Side-chain variants of a minibinder against ribonuclease VapC

The site on Janthinobacterium ribonuclease VapC posed a problem of mixed chemistry. Its largely helical surface placed tryptophan, leucine and alanine among charged side chains, so a binder had to cover nonpolar groups while leaving nearby charges solvated or paired. All structures and effects described here were computed with a structural model and, although plausible, remain untested.

Target sequence: MGAYLVDTDVIVAARKGSAAPAGVVAFFEQIAPEDRYVPVQVIAELRAGIQPSWRREAALDALALEGWLEAVLAEYAPRLLEFDLDCALVCARLQGRGTMLSVDRQIAAMGIAYGLTVVSGRLDSFAAQGLRLENPFK

Starting sequence of the 92-residue binder: SKSRAEKIYEEFDELLLVQARFRKGQLTKDEFLRQAGAIVIRIAMYLSGGKTSEAELRARYGGGTLESAKALIAAMPEQAQNPFKAFIALAE

Folding the sequences together gives this model.
């Protein structure tokens, strides 16, 4: 049983707790916290997703979402992974001739560089030679 | 004109930047606490819906200490307190 790099959609789904999709619940029950990593790009996506709540003048709802994000950061503090030089060099090797540094390609490169299985509902977005993928939504 | 929620968002965004500068060694702890404390005061003012002025909050909570910032955060609605957990942990 290896370690995992967790994509945005899985963390968003997990917010529902026991009401999350059964495969997502099972993933968090079966995989120890020490084996779950989060790329910092996912944190940026999570915070960007909160921004519309602020614009709808739902301040208490927006503050609740910010508090949830703080809990995510606290849980993953020692396992937040950064995109470093090794990740950049791996990312260059994943290239087709289009957009080189998309967030999804960066996360795929991190999965390869750190030796982690990417867990996501969006497996096509991460398809790369040498990367293990799992979809907990199935 | 900006809504109250937009003003609160901008203050949390500024708090994020002040925290990052402190983590990167660009602020002393005293500078960090003064800047963050002023931000917390403005958030509390906006959350009050105009019922409490900035001057009133500065008189009660403007000491530039972690203790004064924590006291003000504790006086906020409970739902508003959780986003400050990272600030408190960093300041301790």

Each step was made from, and compared with, the parent sequence, meaning the best design up to that point. All changes were in the binder, and target residues are identified as such.

Step 1 combined F12G and A86L, and the modelled interaction weakened. In helix 1, F12 had rested against target W54 and L63, while A86 in helix 5 had only grazed target E70. The variant could not be placed reliably. Glycine removed an aromatic ring and may have loosened the helix, although its effect was not separated from that of leucine.

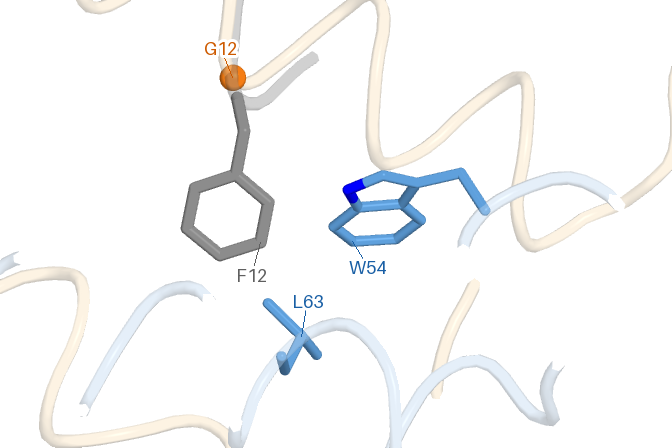
F12G beside target W54 and L63, with the old side chain in gray, the new in orange and target residues in blue. Each close-up shows one of several predicted models, with close polar atoms joined by dashes; the text follows the consensus of the predictions, so the two can differ.

Step 2, A5V with A80M, also gave a weaker modelled interaction. A5 in helix 1 had lain against target E57 and A59, and A80 in helix 5 had just reached target L63. Larger side chains may have crowded these positions, but no dependable binding geometry emerged to show this.

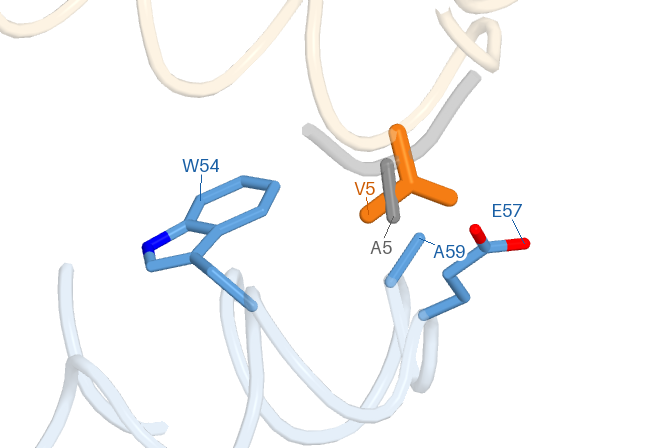
A5V with target W54, E57 and A59.

In step 3, A5I and F12M left the modelled interaction essentially unchanged. I5 kept target A59 and exchanged target E57 for W54, while M12 retained target W54 and L63 and added E66. Binder L47 in helix 2 gained target L63, and binder S3 lost target E57. These nonpolar replacements appeared to be tolerated together, but were not kept.

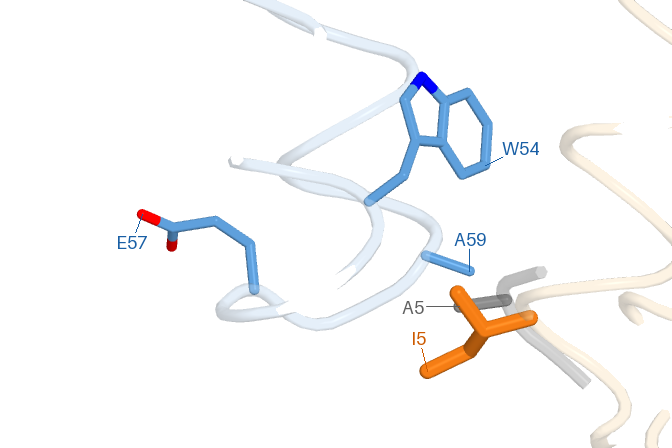
A5I near target W54, E57 and A59.

Step 4 introduced A86Y alone and weakened the modelled interaction. Alanine had made only marginal contact with target E70, and the tyrosine variant had no trustworthy placement. The starting interface apparently did not accommodate a large ring here.

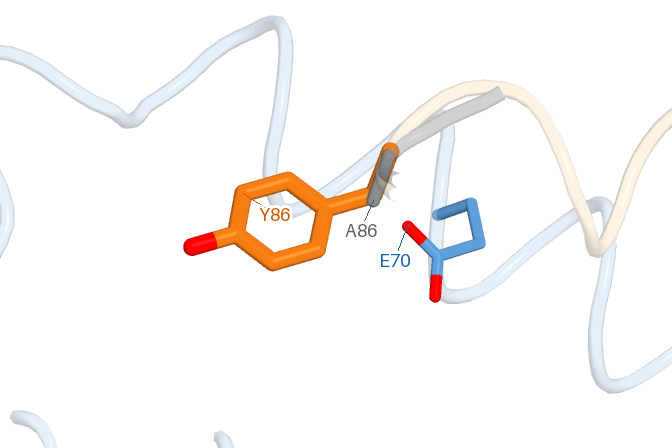
A86Y next to target E70.

Step 5 paired Y9R with F12Y in helix 1, and the modelled interaction became much stronger. R9 stayed against target W54 but gave up the packing and hydrogen bond that Y9 had made with target Q51. Y12 lay against target E66, whereas F12 had met target W54 and L63. Elsewhere, binder L47 and A80 settled onto target L63, and binder N82 onto target G67. Arginine can lie along a tryptophan ring, and tyrosine may suit an acidic neighbor better than phenylalanine does, but neither change was tested alone. This variant became the parent sequence.

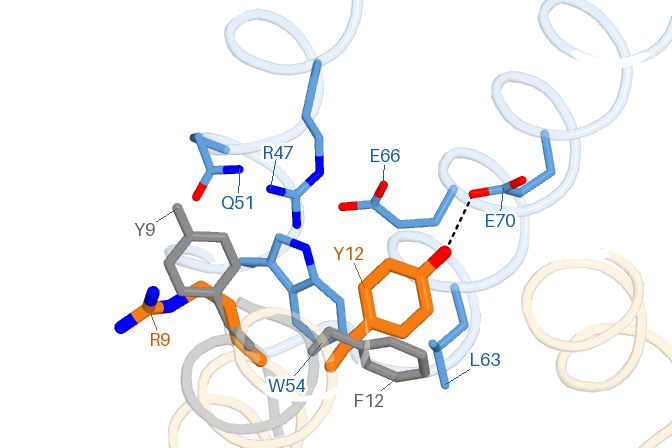
Y9R and F12Y among target R47, Q51, W54, L63, E66 and E70.

With R9Q and A80V in step 6, the modelled interaction was far weaker. Q9 kept target W54 and formed a hydrogen bond to target Q51. V80 touched target L60 as well as L63, and binder Y12 gained target L63, but binder P77 and Q79 both lost target L60. The branched valine may have displaced its neighbors, or arginine may have mattered in itself.

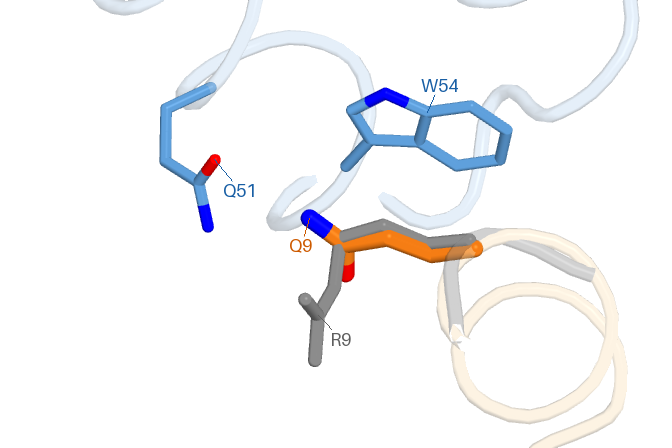
R9Q with target Q51 and W54.

Step 7 made I8V and L47K, which greatly weakened the modelled interaction. I8 had contacted target W54, and binder L47 had helped cover target L63. The variant's position on the target was uncertain. Shortening one nonpolar side chain and putting a charge in place of another plausibly undermined the hydrophobic center of the interface.

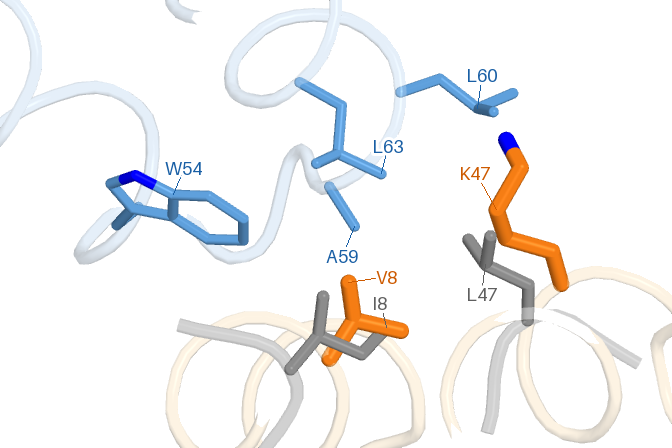
I8V and L47K near target W54, A59, L60 and L63.

Step 8 applied A86Y to the parent sequence carrying R9 and Y12, and a weaker modelled interaction resulted. The ring packed against target E70 and A71, where alanine had scarcely reached the glutamate. Binder Y12 gained target L63, while binder N82 lost target G67. These contacts did not readily explain the decline.

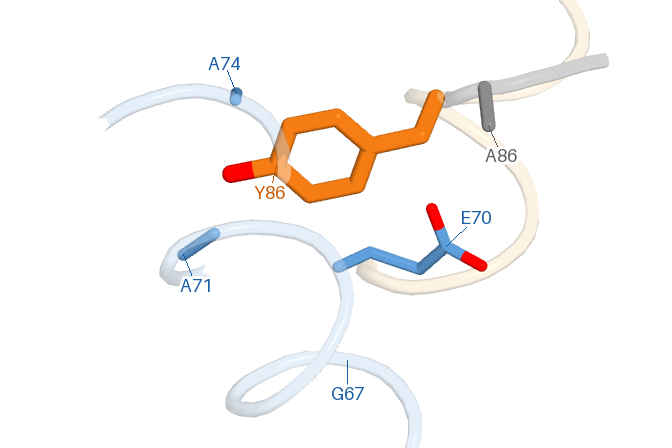
A86Y alongside target G67, E70, A71 and A74.

In step 9, P77I and A80Q made the modelled interaction much weaker. P77, in a loop, had rested on target L60, and A80 on target L63. No reliable complex was obtained. Losing proline may have freed the loop, and glutamine may have been too large or polar beside leucine.

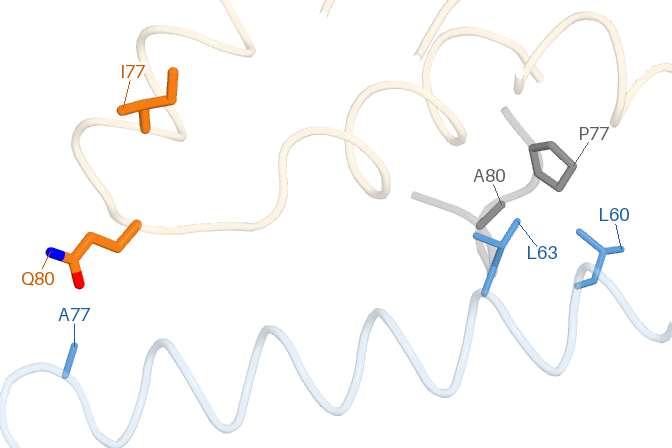
A80Q and P77I, overlaid on the parent's pose, with target L60, L63 and A77.

Step 10, the single change F87I in helix 5, strengthened the modelled interaction. F87 had made no consistent target contact, and I87 only brushed target E70. Binder Y12 gained target L63 and binder N82 lost target G67, but the same shifts had accompanied a decline in step 8. The benefit may therefore have been indirect, perhaps through the seating of helix 5. I87 was carried forward.

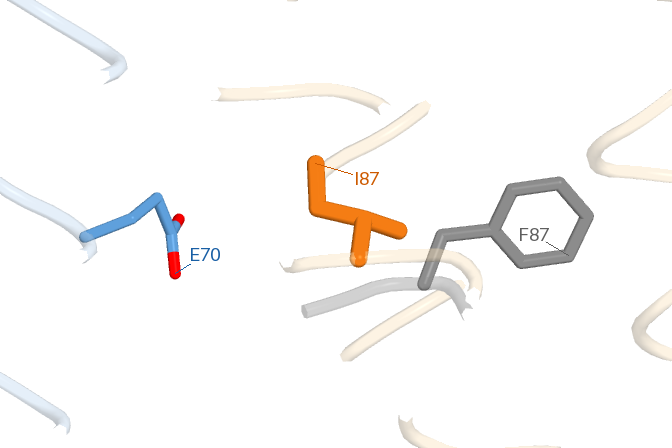
F87I beside target E70.

After Q79I and N82T in step 11, the modelled interaction was weaker. Both changes lay in helix 5. I79 kept target L60 and added A64, while T82 sat against target G67 more fully than asparagine had. The added contacts did not account for the result, although two beta-branched residues may have been unfavorable for the helix.

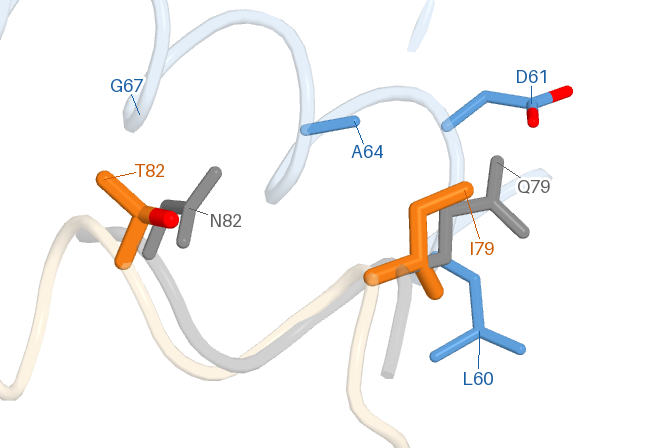
Q79I and N82T with target L60, D61, A64 and G67.

Step 12 joined P77R to I87H, and the modelled interaction weakened sharply. P77 had covered target L60, and I87 had lightly touched target E70. The variant adopted no well-defined arrangement on the target. As in step 9, the loss of a rigid proline was a possible cause, but histidine could also have contributed.

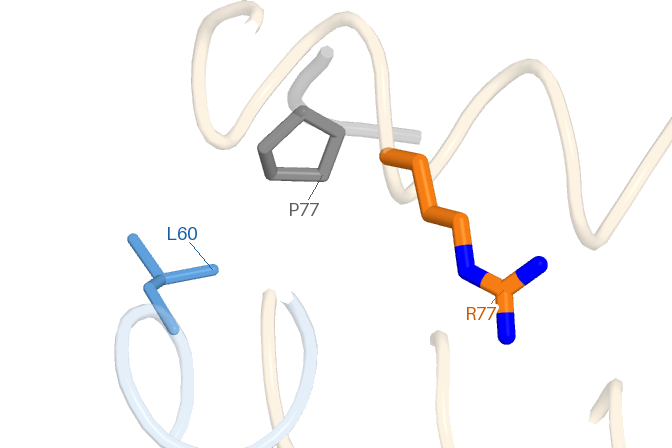
P77R, superimposed on the parent's pose, beside target L60.

Step 13 combined Q19K with A86Y and produced a stronger modelled interaction. Q19 in helix 1 had lacked a steady partner, whereas K19 formed a salt bridge with target E70. Y86 extended the alanine's contact with target E70 to A71 and A74, whose small side chains leave room for a ring, and binder I87 now packed against target E70 too. Because A86Y alone had been unfavorable in steps 4 and 8, either lysine supplied the gain or tyrosine became useful in the presence of K19 or I87. Both changes entered the parent sequence.

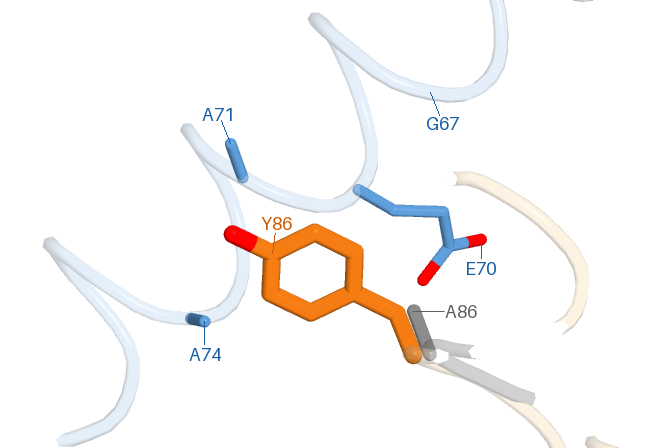
A86Y with target G67, E70, A71 and A74.

Step 14, D13E with L16Q in helix 1, made no appreciable difference to the modelled interaction. E13 preserved the aspartate's salt bridge with target R47. Q16 traded the leucine's packing against target R47 for a hydrogen bond to target E70, and binder Y12 gained target W54. Gains and losses may have balanced, and the parent sequence was retained.

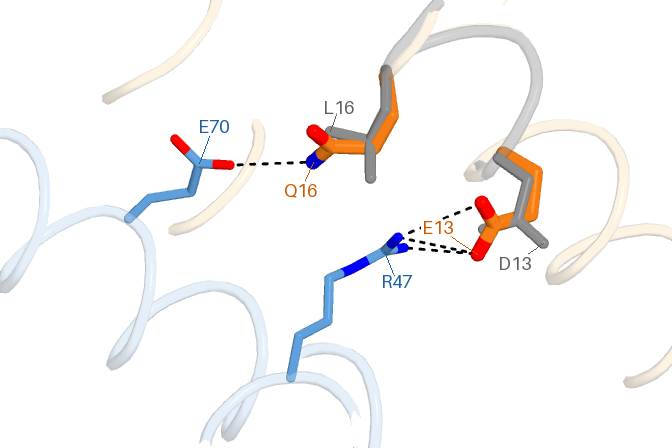
L16Q and D13E with target R47 and E70.

In step 15, P83M alone left the modelled interaction far weaker. Methionine met the same target residues as proline, namely L63, E66 and G67. However, binder Y12 and F84 both lost target L63, while binder I8 gained it. The compact proline probably fitted closely over the target glycine, where a longer side chain disturbed the surrounding packing.

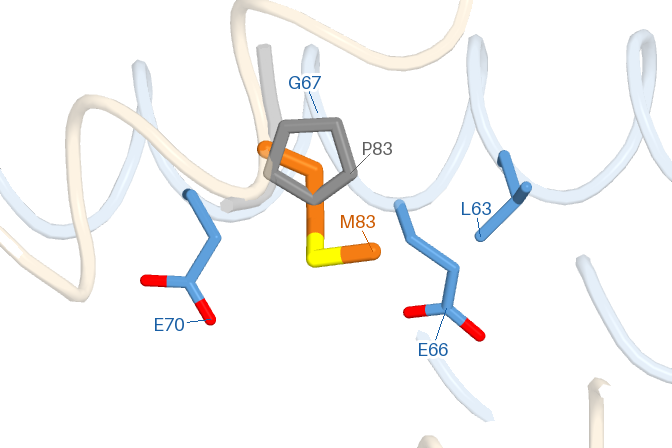
P83M among target L63, E66, G67 and E70.

Step 16 introduced P77W and P83R, and the modelled interaction again became much weaker. P77 had contacted target L60, and P83 target L63, E66 and G67. The variant could not be positioned with confidence, consistent with a need for compact, rigid residues at one or both sites.

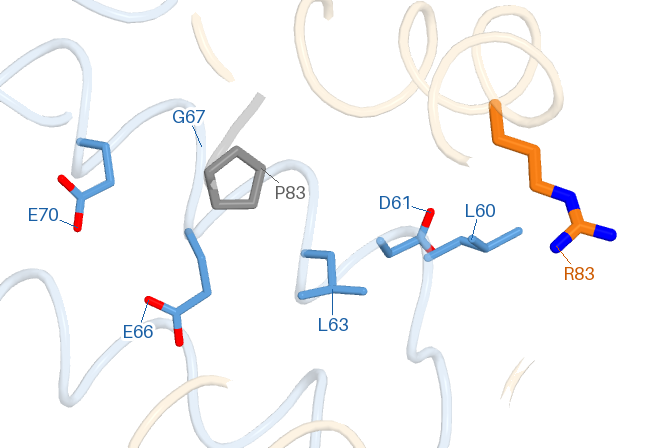
P83R, laid onto the parent's pose, with target L60, D61, L63, E66, G67 and E70.

The best design was that of step 13, carrying Y9R, F12Y, Q19K, A86Y and F87I. Its interface was predicted with confidence, and its modelled interaction was much stronger than that of the starting design.

Final sequence: SKSRAEKIREEYDELLLVKARFRKGQLTKDEFLRQAGAIVIRIAMYLSGGKTSEAELRARYGGGTLESAKALIAAMPEQAQNPFKYIIALAE

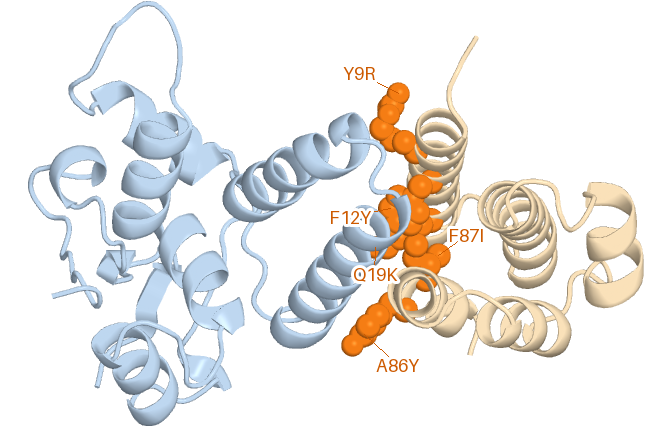
The whole final complex, with the target in pale blue, the binder in pale orange and side chains that differ from the start as orange spheres.

Overall, the predictions favored a close-fitting nonpolar center. Binder Y12, L47, A80, P83 and F84 surrounded target L63, binder P77 covered target L60, and binder I8 and R9 lay against target W54. The largest gain came from R9 and Y12 together. Around this center, the favored design paired opposite charges, with an acidic residue at binder position 13 facing target R47 and lysine at 19 facing target E70. Isoleucine was preferred to phenylalanine at 87, and tyrosine at 86 featured in an improvement only alongside K19 and I87.

The predictions most clearly disfavored replacing P83 with a long side chain. On the evidence of paired changes, they also disfavored replacing P77, enlarging A80, placing glycine at 12, or shortening I8 while putting a charge at binder position 47. Extra contacts or hydrogen bonds did not by themselves signal stronger predicted binding, and preserving the fit around target L60 and L63 appeared to matter more.